# Side-Chain Replacements in an Antibody Fv Against a RidA Family Protein

## Starting design and its placement

The target was a RidA family protein from Streptomyces sp. NBC_00322. The binder was an antibody Fv, a paired VH and VL. Binder residues carry the prefix H: or L: for their chain, and residues without a prefix belong to the target. Numbering is sequential along each chain, not an antibody scheme.

Target sequence: MAISRTTSGPGLPTGFPFSLAAQANGICYISGMPALDADGKFIEGTFREEADRAWGAIFSIAEAAGYALDDMVFVQIVLADIGHYAEVNQWWRAQFPDVDRAPARFTFQAGALPFGAKIEIQAVVAHAQ

Starting binder sequence: VH: EVQLQQSGPVLVKPGASVKISCKASGYFFSLFSMHWVRQSNGKSLEWIGRISPSRGKTSYKHNFKDKASLTVDKSSSTAYMELHSLTSEDSAVYYCARRSLDYWGQGTTLTVSS VL: QAVVTQESALTTSPGETVTLTCRSSTGAVTKKNSANWVQEKPDHLFTGLIAGTDFRIPGVPARFSGSLIGDKAALTITGAQTEDEAIYFCALDHKYIFVFGGGTKLTVL

Predicted starting complex, target first:
């Protein structure tokens, strides 16, 4: 089983010492993303602005690796402050209004996040079968 | 506040093409697909297609795949629908709507008359 | 191809609870072909109410709720108001392809 890696692409963050995604055994692991723009620069914002940008980076990497939103099977949401838990759930429902299309999720508070981020998102995608 | 602002009404002759715009504001444009819907004779709604703004991927209802072309301009947060080879049967009100149909544009009236 | 069926018209009174339904010709409405509810007011003013069966769009009054009842989707207005007089469309979402019902004209007298 060959390992396939996504290290670059149009509109994807660059300049990291790790792959943006790696595929093995029919499962694609996407690197954790804080609110990065396409140049790999962290953009500080409100909680929602950072969540949207982090999610946008995840989604762009997933699409570049050949996956769609419905292919998300597991998402980790890492918060700088667990006090945003209710807000992240409201935000999440806007991304996945259909519970039966939502991935499994793990949510916790970190001691700190890179760049002083408010949120970092990691995802795993897979094709059915 | 999420807003979708469409271009104004269009009157054209049969055989023409038109390009309708939908400018989005109040959210991160690349996160939500944009859908296009038409309402004929003030009653029935018909889904035309969708576009994912992040990489421009499109999907069309079968009967629109040669009629409509969807594009986006991410720098201006604007979605476009070009309609080709217009006939009087294409006269309708055309809407953009964000994924899950939560926010709608105000509609663009297209009149095709000889 | 699915045909989505709604009541053509319903009449209610201010303060009453009214339920609109949405049925698919191809089987039960579930969260896998989930219903989205949209309101049309005069001059083609379209507003999303409910997504994903039961998610109330931010800013939509709490009197609107979505659910599944048996094999149909339902939009319930608890304590209808005169301003709720409108046409209500159900759209079933299968893999981000929408199929619309014919709409229900709700009259509030």
């Amino acid at each position: 089983m060959a390992i396939s890696r996504t290290t670059s692409g149009p509109g994807l963050p660059t300049g990291f010492p790790f792959s943006l995604a790696a595929q093995a055994n029919g499962i694609c692991y996407i690197s954790g993303m804080p609110a990065l723009d396409a140049d790999g620069k962290f953009i500080e914002g409100t909680f929602r602005e950072e969540a949207d940008r982090a999610w946008g980076a995840i989604f762009s990497i997933a699409e570049a690796a050949g996956y769609a939103l419905d292919d998300m099977v597991f998402v980790q949401i890492v918060l700088a402050d667990i006090g945003h838990y209710a807000e992240v759930n409201q935000w999440w429902r806007a991304q996945f209004p259909d519970v039966d299309r939502a991935p499994a999720r793990f949510t916790f508070q970190a001691g700190a996040l890179p760049f002083g981020a408010k949120i970092e998102i990691q995802a795993v995608v897979a094709h059915a079968q | 506040e999420v807003q979708l602002q469409q271009s104004g009404p269009v009157l054209v002759k049969p055989g023409a093409s038109v390009k309708i715009s939908c400018k989005a504001s109040g959210y991160f444009f690349s996160l939500f697909s944009m859908h296009w819907v038409r309402q004929s004779n003030g009653k029935s709604l018909e889904w035309i297609g969708r576009i994912s703004p992040s990489r421009g991927k499109t999907s069309y209802k079968h009967n629109f795949k040669d009629k409509a072309s969807l594009t986006v301009d991410k720098s201006s947060s604007t979605a476009y629908m070009e309609l080709h080879s217009l006939t009087s049967e294409d006269s309708a009100v055309y809407y953009c709507a964000r994924r899950s149909l939560d926010y709608w544009g105000q509609g663009t009236t297209l009149t095709v008359s000889s | 191809q699915a045909v989505v069926t709604q009541e053509s018209a319903l009449t209610t009174s201010p303060g009453e609870t009214v339920t609109l339904t949405c049925r698919s010709s191809t089987g039960a409405v579930t969260k896998k072909n989930s219903a989205n509810w949209v309101q049309e007011k005069p001059d083609h003013l379209f507003t999303g109410l409910i997504a994903g069966t039961d998610f109330r769009i931010p800013g939509v009054p709490a009197r609107f709720s979505g659910s599944l009842i048996g094999d149909k989707a339902a939009l319930t207005i608890t304590g209808a108001q005169t301003e709720d007089e409108a046409i209500y469309f159900c759209a079933l979402d299968h893999k981000y392809i929408f199929v619309f019902g014919g709409g229900t004209k709700l009259t509030v007298l």

Both the structures and the binding changes described here were computed with a structure prediction model; nothing was measured. The starting Fv had no dependable predicted placement on the target, so its contacts could not be read. Each mutant was compared with the template, meaning the best design up to that point.

## CDR-H3 position 100 and CDR-H2 position 52

H:S100E put a glutamate in place of a small serine in CDR-H3. With H:S100E in place, the binder was predicted to underperform the template. Neither the serine nor the glutamate was placed reliably against the target, so the contacts offer no explanation. The template was unchanged.

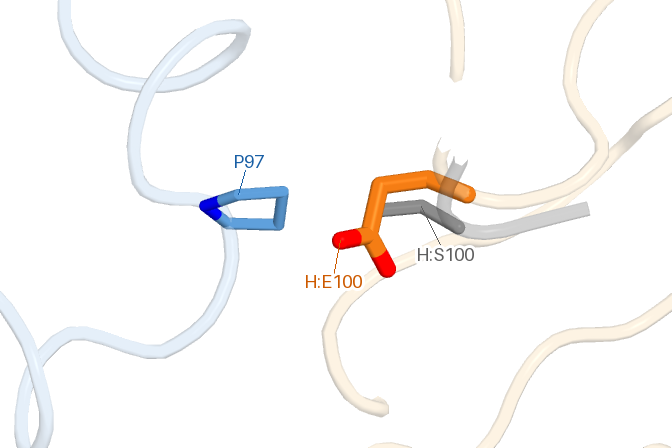
H:S100E, with the old side chain in gray, the new one in orange and the target's Pro97 in blue. Throughout, dashed lines are the polar contacts of just the one model drawn; the text follows the consensus of the predictions, so the two can differ.

H:S52E put a glutamate in place of a serine in CDR-H2. The H:S52E mutant was scored against the template, and its predicted binding was judged better. The old serine had no readable contacts. The new glutamate lay near Asp71, a residue of the same negative charge, which would not be expected to help, so the gain remains unexplained by this contact. H:Glu52 was carried forward in the new template.

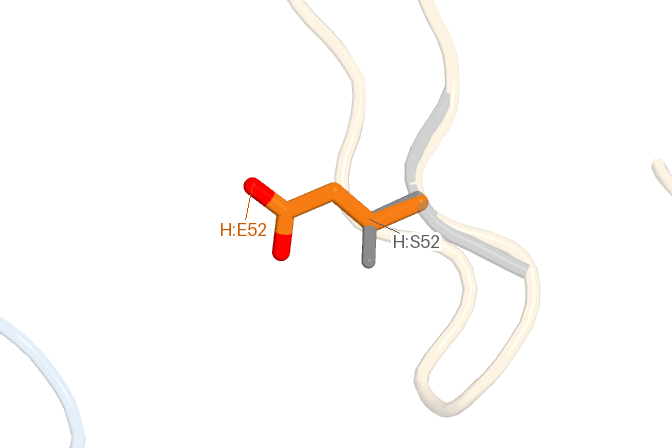
H:S52E, with the old binder laid onto the new pose; no target residue is close enough to be drawn.

H:S100R placed an arginine at the CDR-H3 position where glutamate had been tried. As far as predicted binding to the target goes, H:S100R was strongly detrimental. In the template, H:Ser100 made only marginal contact with Pro97, and the arginine had no reliable placement. Glutamate and arginine carry opposite charges but are both much larger than serine, so a lack of room for a bulky charged group is a plausible reason. The template was kept.

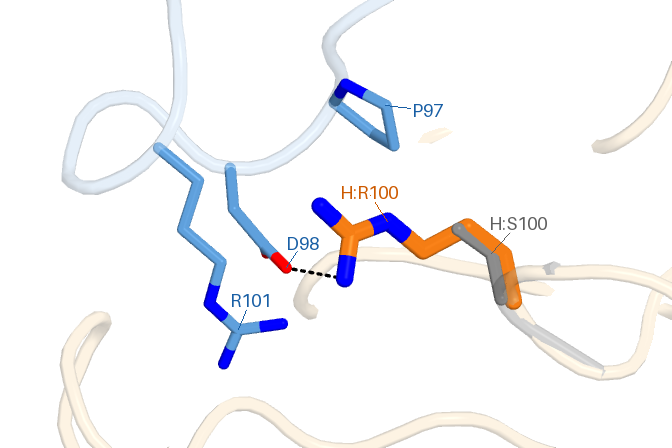
H:S100R, drawn with target residues Pro97, Asp98 and Arg101.

## CDR-L2 position 55 and the arginines of CDR-H2 and CDR-H3

L:F55L exchanged an aromatic side chain in CDR-L2 for a smaller aliphatic one. With L:F55L in place, the binder was predicted to fall far short of the template. L:Phe55 had packed against Arg93, Ala94 and Pro97, whereas the leucine could not be placed with confidence. Loss of the broad aromatic surface probably contributed. The template again stood.

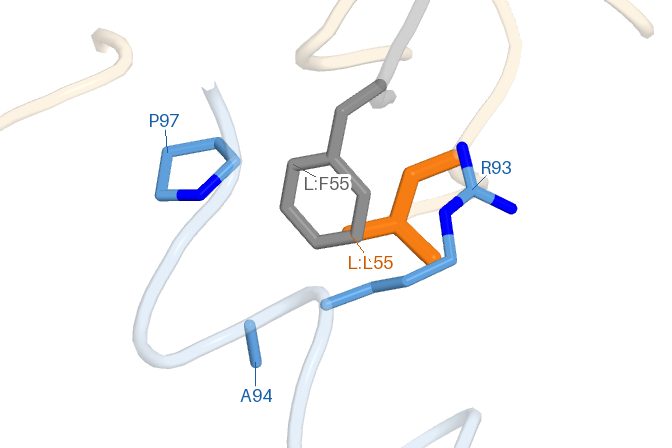
L:F55L, drawn with target residues Arg93, Ala94 and Pro97.

H:R55S/H:R99K changed two arginines together, one in CDR-H2 and one in CDR-H3. The double mutant was scored against the template, and its predicted binding was judged far worse. H:Arg55 had formed a salt bridge with Asp71 and had hydrogen-bonded to and packed against His127. H:Arg99 had packed on Leu69 and Asp70, paired with the charge of Asp70, and hydrogen-bonded to the backbone of Gln95. Neither new side chain was placed reliably. Serine removes the positive charge at position 55, which may have mattered, but the two replacements cannot be separated. Neither was retained.

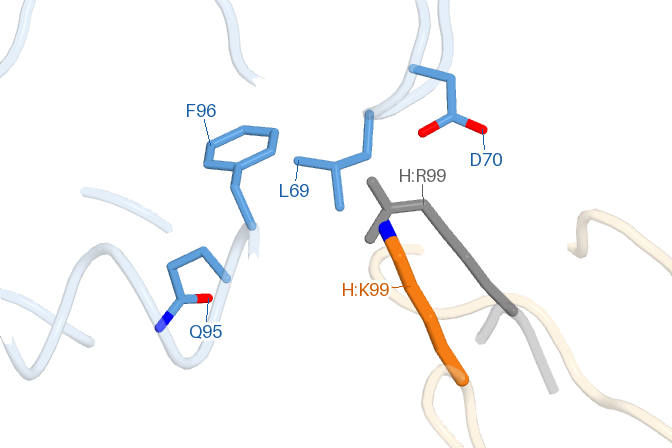
H:R99K from the double mutant, drawn with target residues Leu69, Asp70, Gln95 and Phe96.

## CDR-H1, with CDR-H2 and CDR-L3

H:F32R replaced an aromatic CDR-H1 residue with a long, charged one. As far as predicted binding to the target goes, H:F32R was roughly neutral. H:Phe32 had packed on Phe59 and Leu69; H:Arg32 instead hydrogen-bonded to the backbone of Ala94. Nearby, H:Lys74 gained a salt bridge with Glu63, while H:Phe28 lost packing on Phe59, and H:Ser30 and H:Leu31 lost packing on Glu63. New polar contacts may have offset the lost packing. The template kept its phenylalanine.

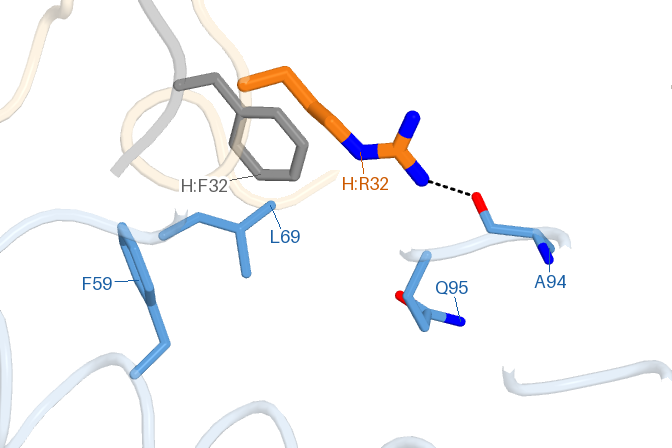
H:F32R, drawn with target residues Phe59, Leu69, Ala94 and Gln95.

H:R55K/L:K95D combined a change between two positive residues in CDR-H2 with a charge reversal in CDR-L3. With H:R55K/L:K95D in place, the binder was predicted to outperform the template. H:Lys55 kept the salt bridge with Asp71 and the hydrogen bond to His127, lost its packing on His127, and added packing on Gly66 and a hydrogen bond to that residue's backbone. At light-chain position 95, both lysine and aspartate sat only at the edge of contact with Arg101. Retained positive charge at position 55 fits the result, but the credit cannot be divided. Both replacements entered the template.

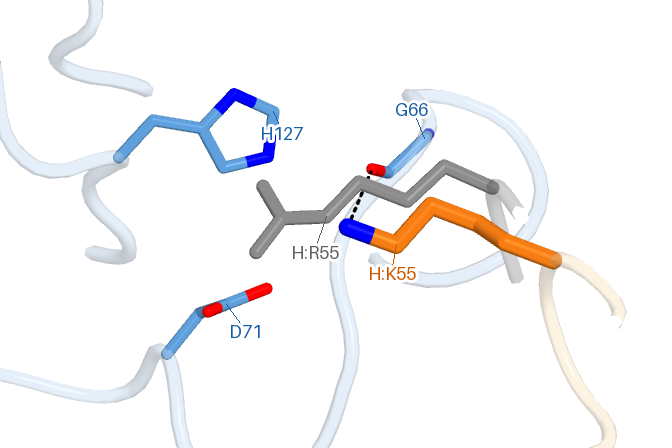
H:R55K from the double mutant, drawn with target residues Gly66, Asp71 and His127.

H:L31M exchanged one hydrophobic CDR-H1 residue for another. The H:L31M mutant was scored against the template, and its predicted binding was judged far better. H:Leu31 had packed on Phe59 alone; H:Met31 packed on Trp55, Phe59 and Leu69. The longer, unbranched side chain plausibly reached more of this hydrophobic patch. Elsewhere, H:Lys55 gained packing on Tyr67. H:Arg99 gave up Leu69 and its salt bridge with Asp70, but gained packing on Pro97 and a hydrogen bond to the backbone of Ala94. H:Met31 was carried forward.

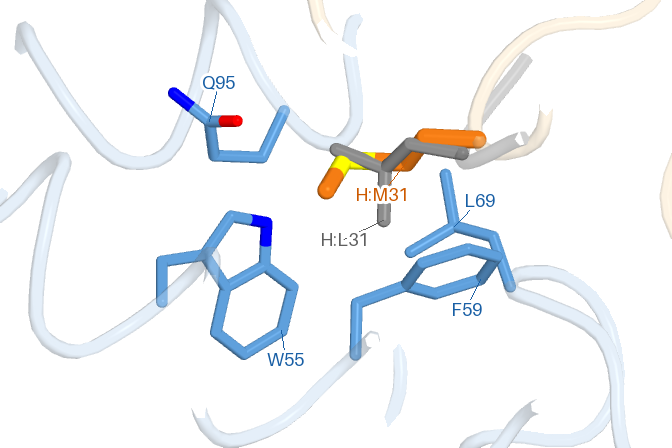
H:L31M, drawn with target residues Trp55, Phe59, Leu69 and Gln95.

H:M31F/L:Y96A placed an aromatic residue in CDR-H1 and removed one from CDR-L3. As far as predicted binding to the target goes, the pair was strongly detrimental. H:Phe31 lost Trp55 but packed on Phe59, Ala62, Ala68, Leu69 and Met72, and its backbone hydrogen-bonded with that of Leu69. L:Tyr96 had packed on Asp70 and Arg101, while L:Ala96 kept only slight contact with Arg101. H:Arg99 also lost its contacts with Ala94 and Pro97. The shrinkage at L:96 may have cost binding, though the pair leaves each share unknown. The template was unchanged.

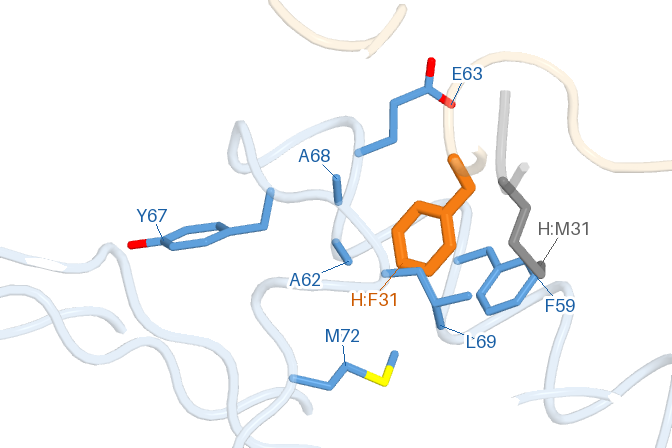
H:M31F from the double mutant, drawn with target residues Phe59, Ala62, Glu63, Tyr67, Ala68, Leu69 and Met72.

H:M31I tested a branched hydrophobic side chain at the same CDR-H1 position. With H:M31I in place, the binder was predicted to fall far behind the template. Isoleucine still packed on Trp55, Phe59 and Leu69, so its own contacts do not account for the drop. The visible losses lay in CDR-H3, where H:Arg99 lost its hydrogen bonds to the backbones of Ala94 and Gln95 and its packing on Pro97. Isoleucine's shorter, branched shape may have fitted less well. Methionine stayed in the template.

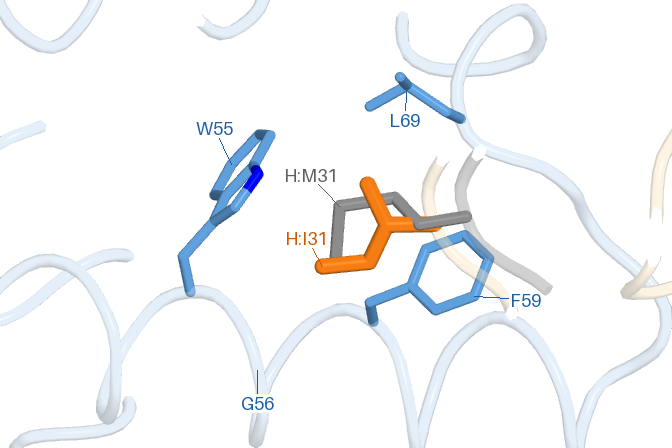
H:M31I, drawn with target residues Trp55, Gly56, Phe59 and Leu69.

## CDR-L2 position 54 beside Arg93

L:D54T replaced a negatively charged CDR-L2 residue with a neutral polar one. The L:D54T mutant was scored against the template, and its predicted binding was judged worse. L:Asp54 had formed a salt bridge with Arg93; L:Thr54 kept only a hydrogen bond to it. L:Lys32 also lost its salt bridge with Asp100, and H:Arg99 its packing on Pro97. The missing negative charge opposite Arg93 is a likely contributor. The aspartate was kept.

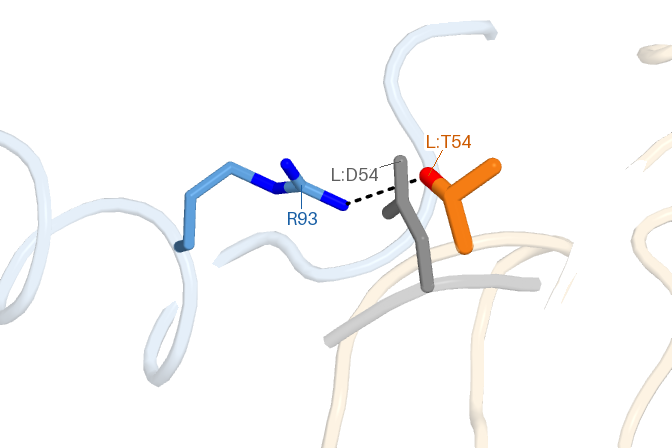
L:D54T, drawn with target residue Arg93.

L:D54R reversed the charge at that position. As far as predicted binding to the target goes, L:D54R was strongly detrimental. The salt bridge with Arg93 disappeared, leaving the new arginine with marginal contact to Asp100. H:Arg99 regained a salt bridge with Asp70 but lost its contacts with Ala94 and Pro97, and H:Ser30 lost its hydrogen bond to Glu63. A positive side chain is poorly suited to a site beside Arg93, which fits the larger predicted loss than with threonine. The template was retained.

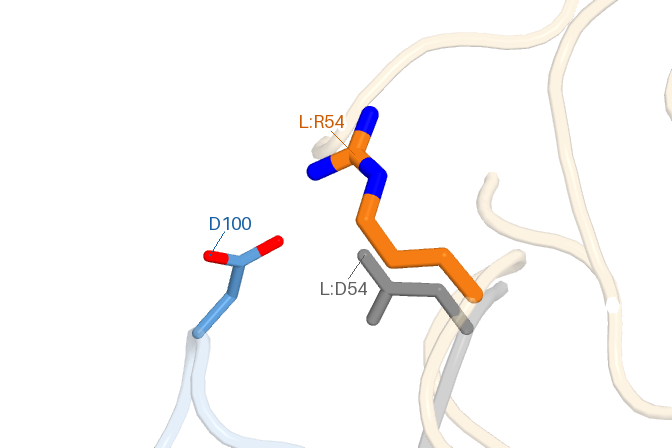
L:D54R, with the old binder laid onto the new pose and target residue Asp100 drawn.

## CDR-H1 position 30, CDR-H3 position 99 and CDR-L2 position 55

H:S30H introduced a larger, ring-bearing side chain in CDR-H1. With H:S30H in place, the binder was predicted to underperform the template. Histidine kept the hydrogen bond to Glu63 and added packing on it. However, H:Met31 lost Trp55, H:Ser54 lost its packing on Glu63, and H:Lys55 lost Tyr67. The bulkier residue may have disturbed its neighbors. Serine remained in the template.

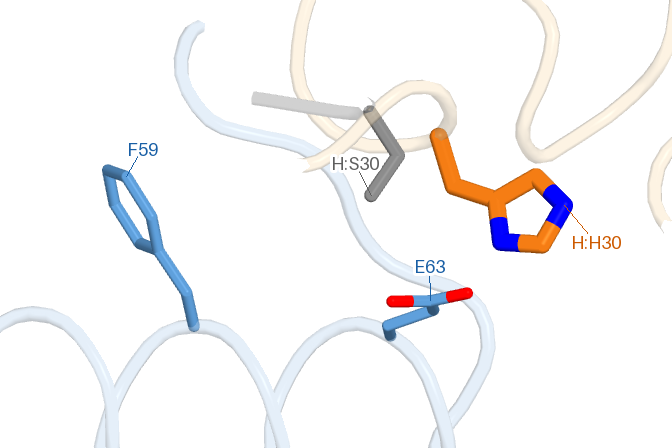
H:S30H, drawn with target residues Phe59 and Glu63.

H:R99Y exchanged the CDR-H3 arginine for an aromatic residue. The H:R99Y mutant was scored against the template, and its predicted binding was judged worse. H:Arg99 had hydrogen-bonded to the backbones of Ala94 and Gln95 and packed on Pro97. Tyrosine kept the Gln95 and Pro97 contacts and added Leu69, but lost Ala94. H:Met31 also lost Trp55. The loss of arginine's extended polar reach may explain part of the deficit. Arginine was kept.

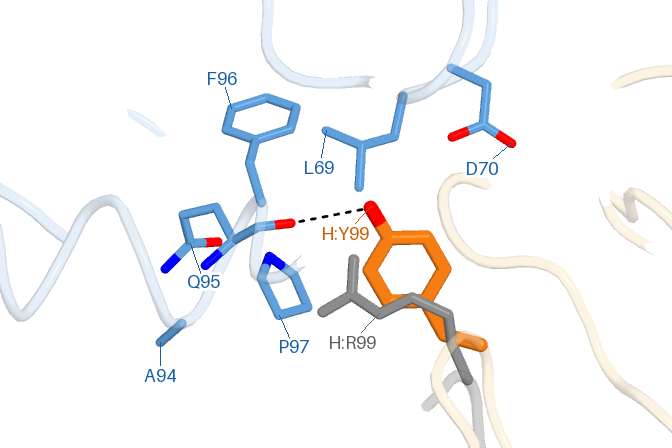
H:R99Y, drawn with target residues Leu69, Asp70, Ala94, Gln95, Phe96 and Pro97.

H:R99D/L:F55Y reversed the charge in CDR-H3 and added a hydroxyl to the aromatic ring in CDR-L2. As far as predicted binding to the target goes, the pair was strongly detrimental. The template's H:Arg99 contacts and the packing of L:Phe55 on Arg93 and Ala94 were replaced by no dependable placement at either position. Aspartate lacks arginine's length and positive charge, a plausible source of loss, but the effect of tyrosine cannot be isolated. The template stood.

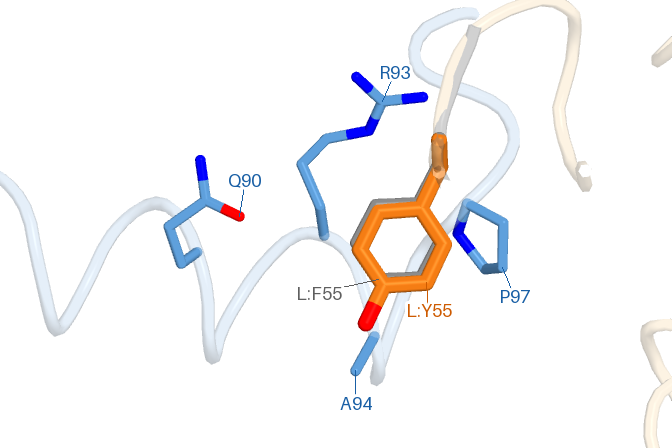
L:F55Y from the double mutant, laid onto the earlier design's pose, with target residues Gln90, Arg93, Ala94 and Pro97 drawn.

## The final complex

The best design overall carried H:L31M, H:S52E, H:R55K and L:K95D. It was predicted to bind far better than the starting Fv, with a confidently modelled interface.

Final binder sequence: VH: EVQLQQSGPVLVKPGASVKISCKASGYFFSMFSMHWVRQSNGKSLEWIGRIEPSKGKTSYKHNFKDKASLTVDKSSSTAYMELHSLTSEDSAVYYCARRSLDYWGQGTTLTVSS VL: QAVVTQESALTTSPGETVTLTCRSSTGAVTKKNSANWVQEKPDHLFTGLIAGTDFRIPGVPARFSGSLIGDKAALTITGAQTEDEAIYFCALDHDYIFVFGGGTKLTVL

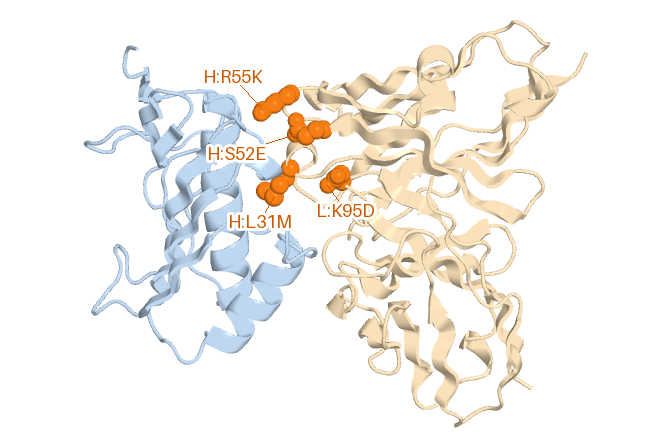
The whole final complex, with the target in pale blue, the binder in pale orange and the side chains that differ from the start as orange spheres.

## What this target wants from a binder

The predictions favored a slim hydrophobic side chain at H:31, against Trp55, Phe59 and Leu69. Methionine surpassed leucine and isoleucine there; phenylalanine failed only alongside L:Y96A, so its own effect is uncertain. Beside this patch, H:30 favored small serine over histidine, while H:32 tolerated either phenylalanine or arginine.

Charge placement mattered too. L:54 favored aspartate opposite Arg93, with neutral threonine worse and arginine worse still. A positive residue at H:55 suited Asp71, although both tests there included a second replacement. H:99 favored arginine, which reached the backbones of Ala94 and Gln95 and packed on Pro97. Tyrosine alone was worse, while lysine and aspartate failed only in combinations.

At L:55, phenylalanine was favored over leucine against Arg93 and Ala94; tyrosine remains unresolved. L:Tyr96 packed on Asp70 and Arg101 and is a cautious choice to keep. H:100 favored small serine over bulky charged residues. Glutamate at H:52 was favored for reasons the contacts do not reveal, and the benefit of aspartate at L:95 was never separated from that of H:R55K.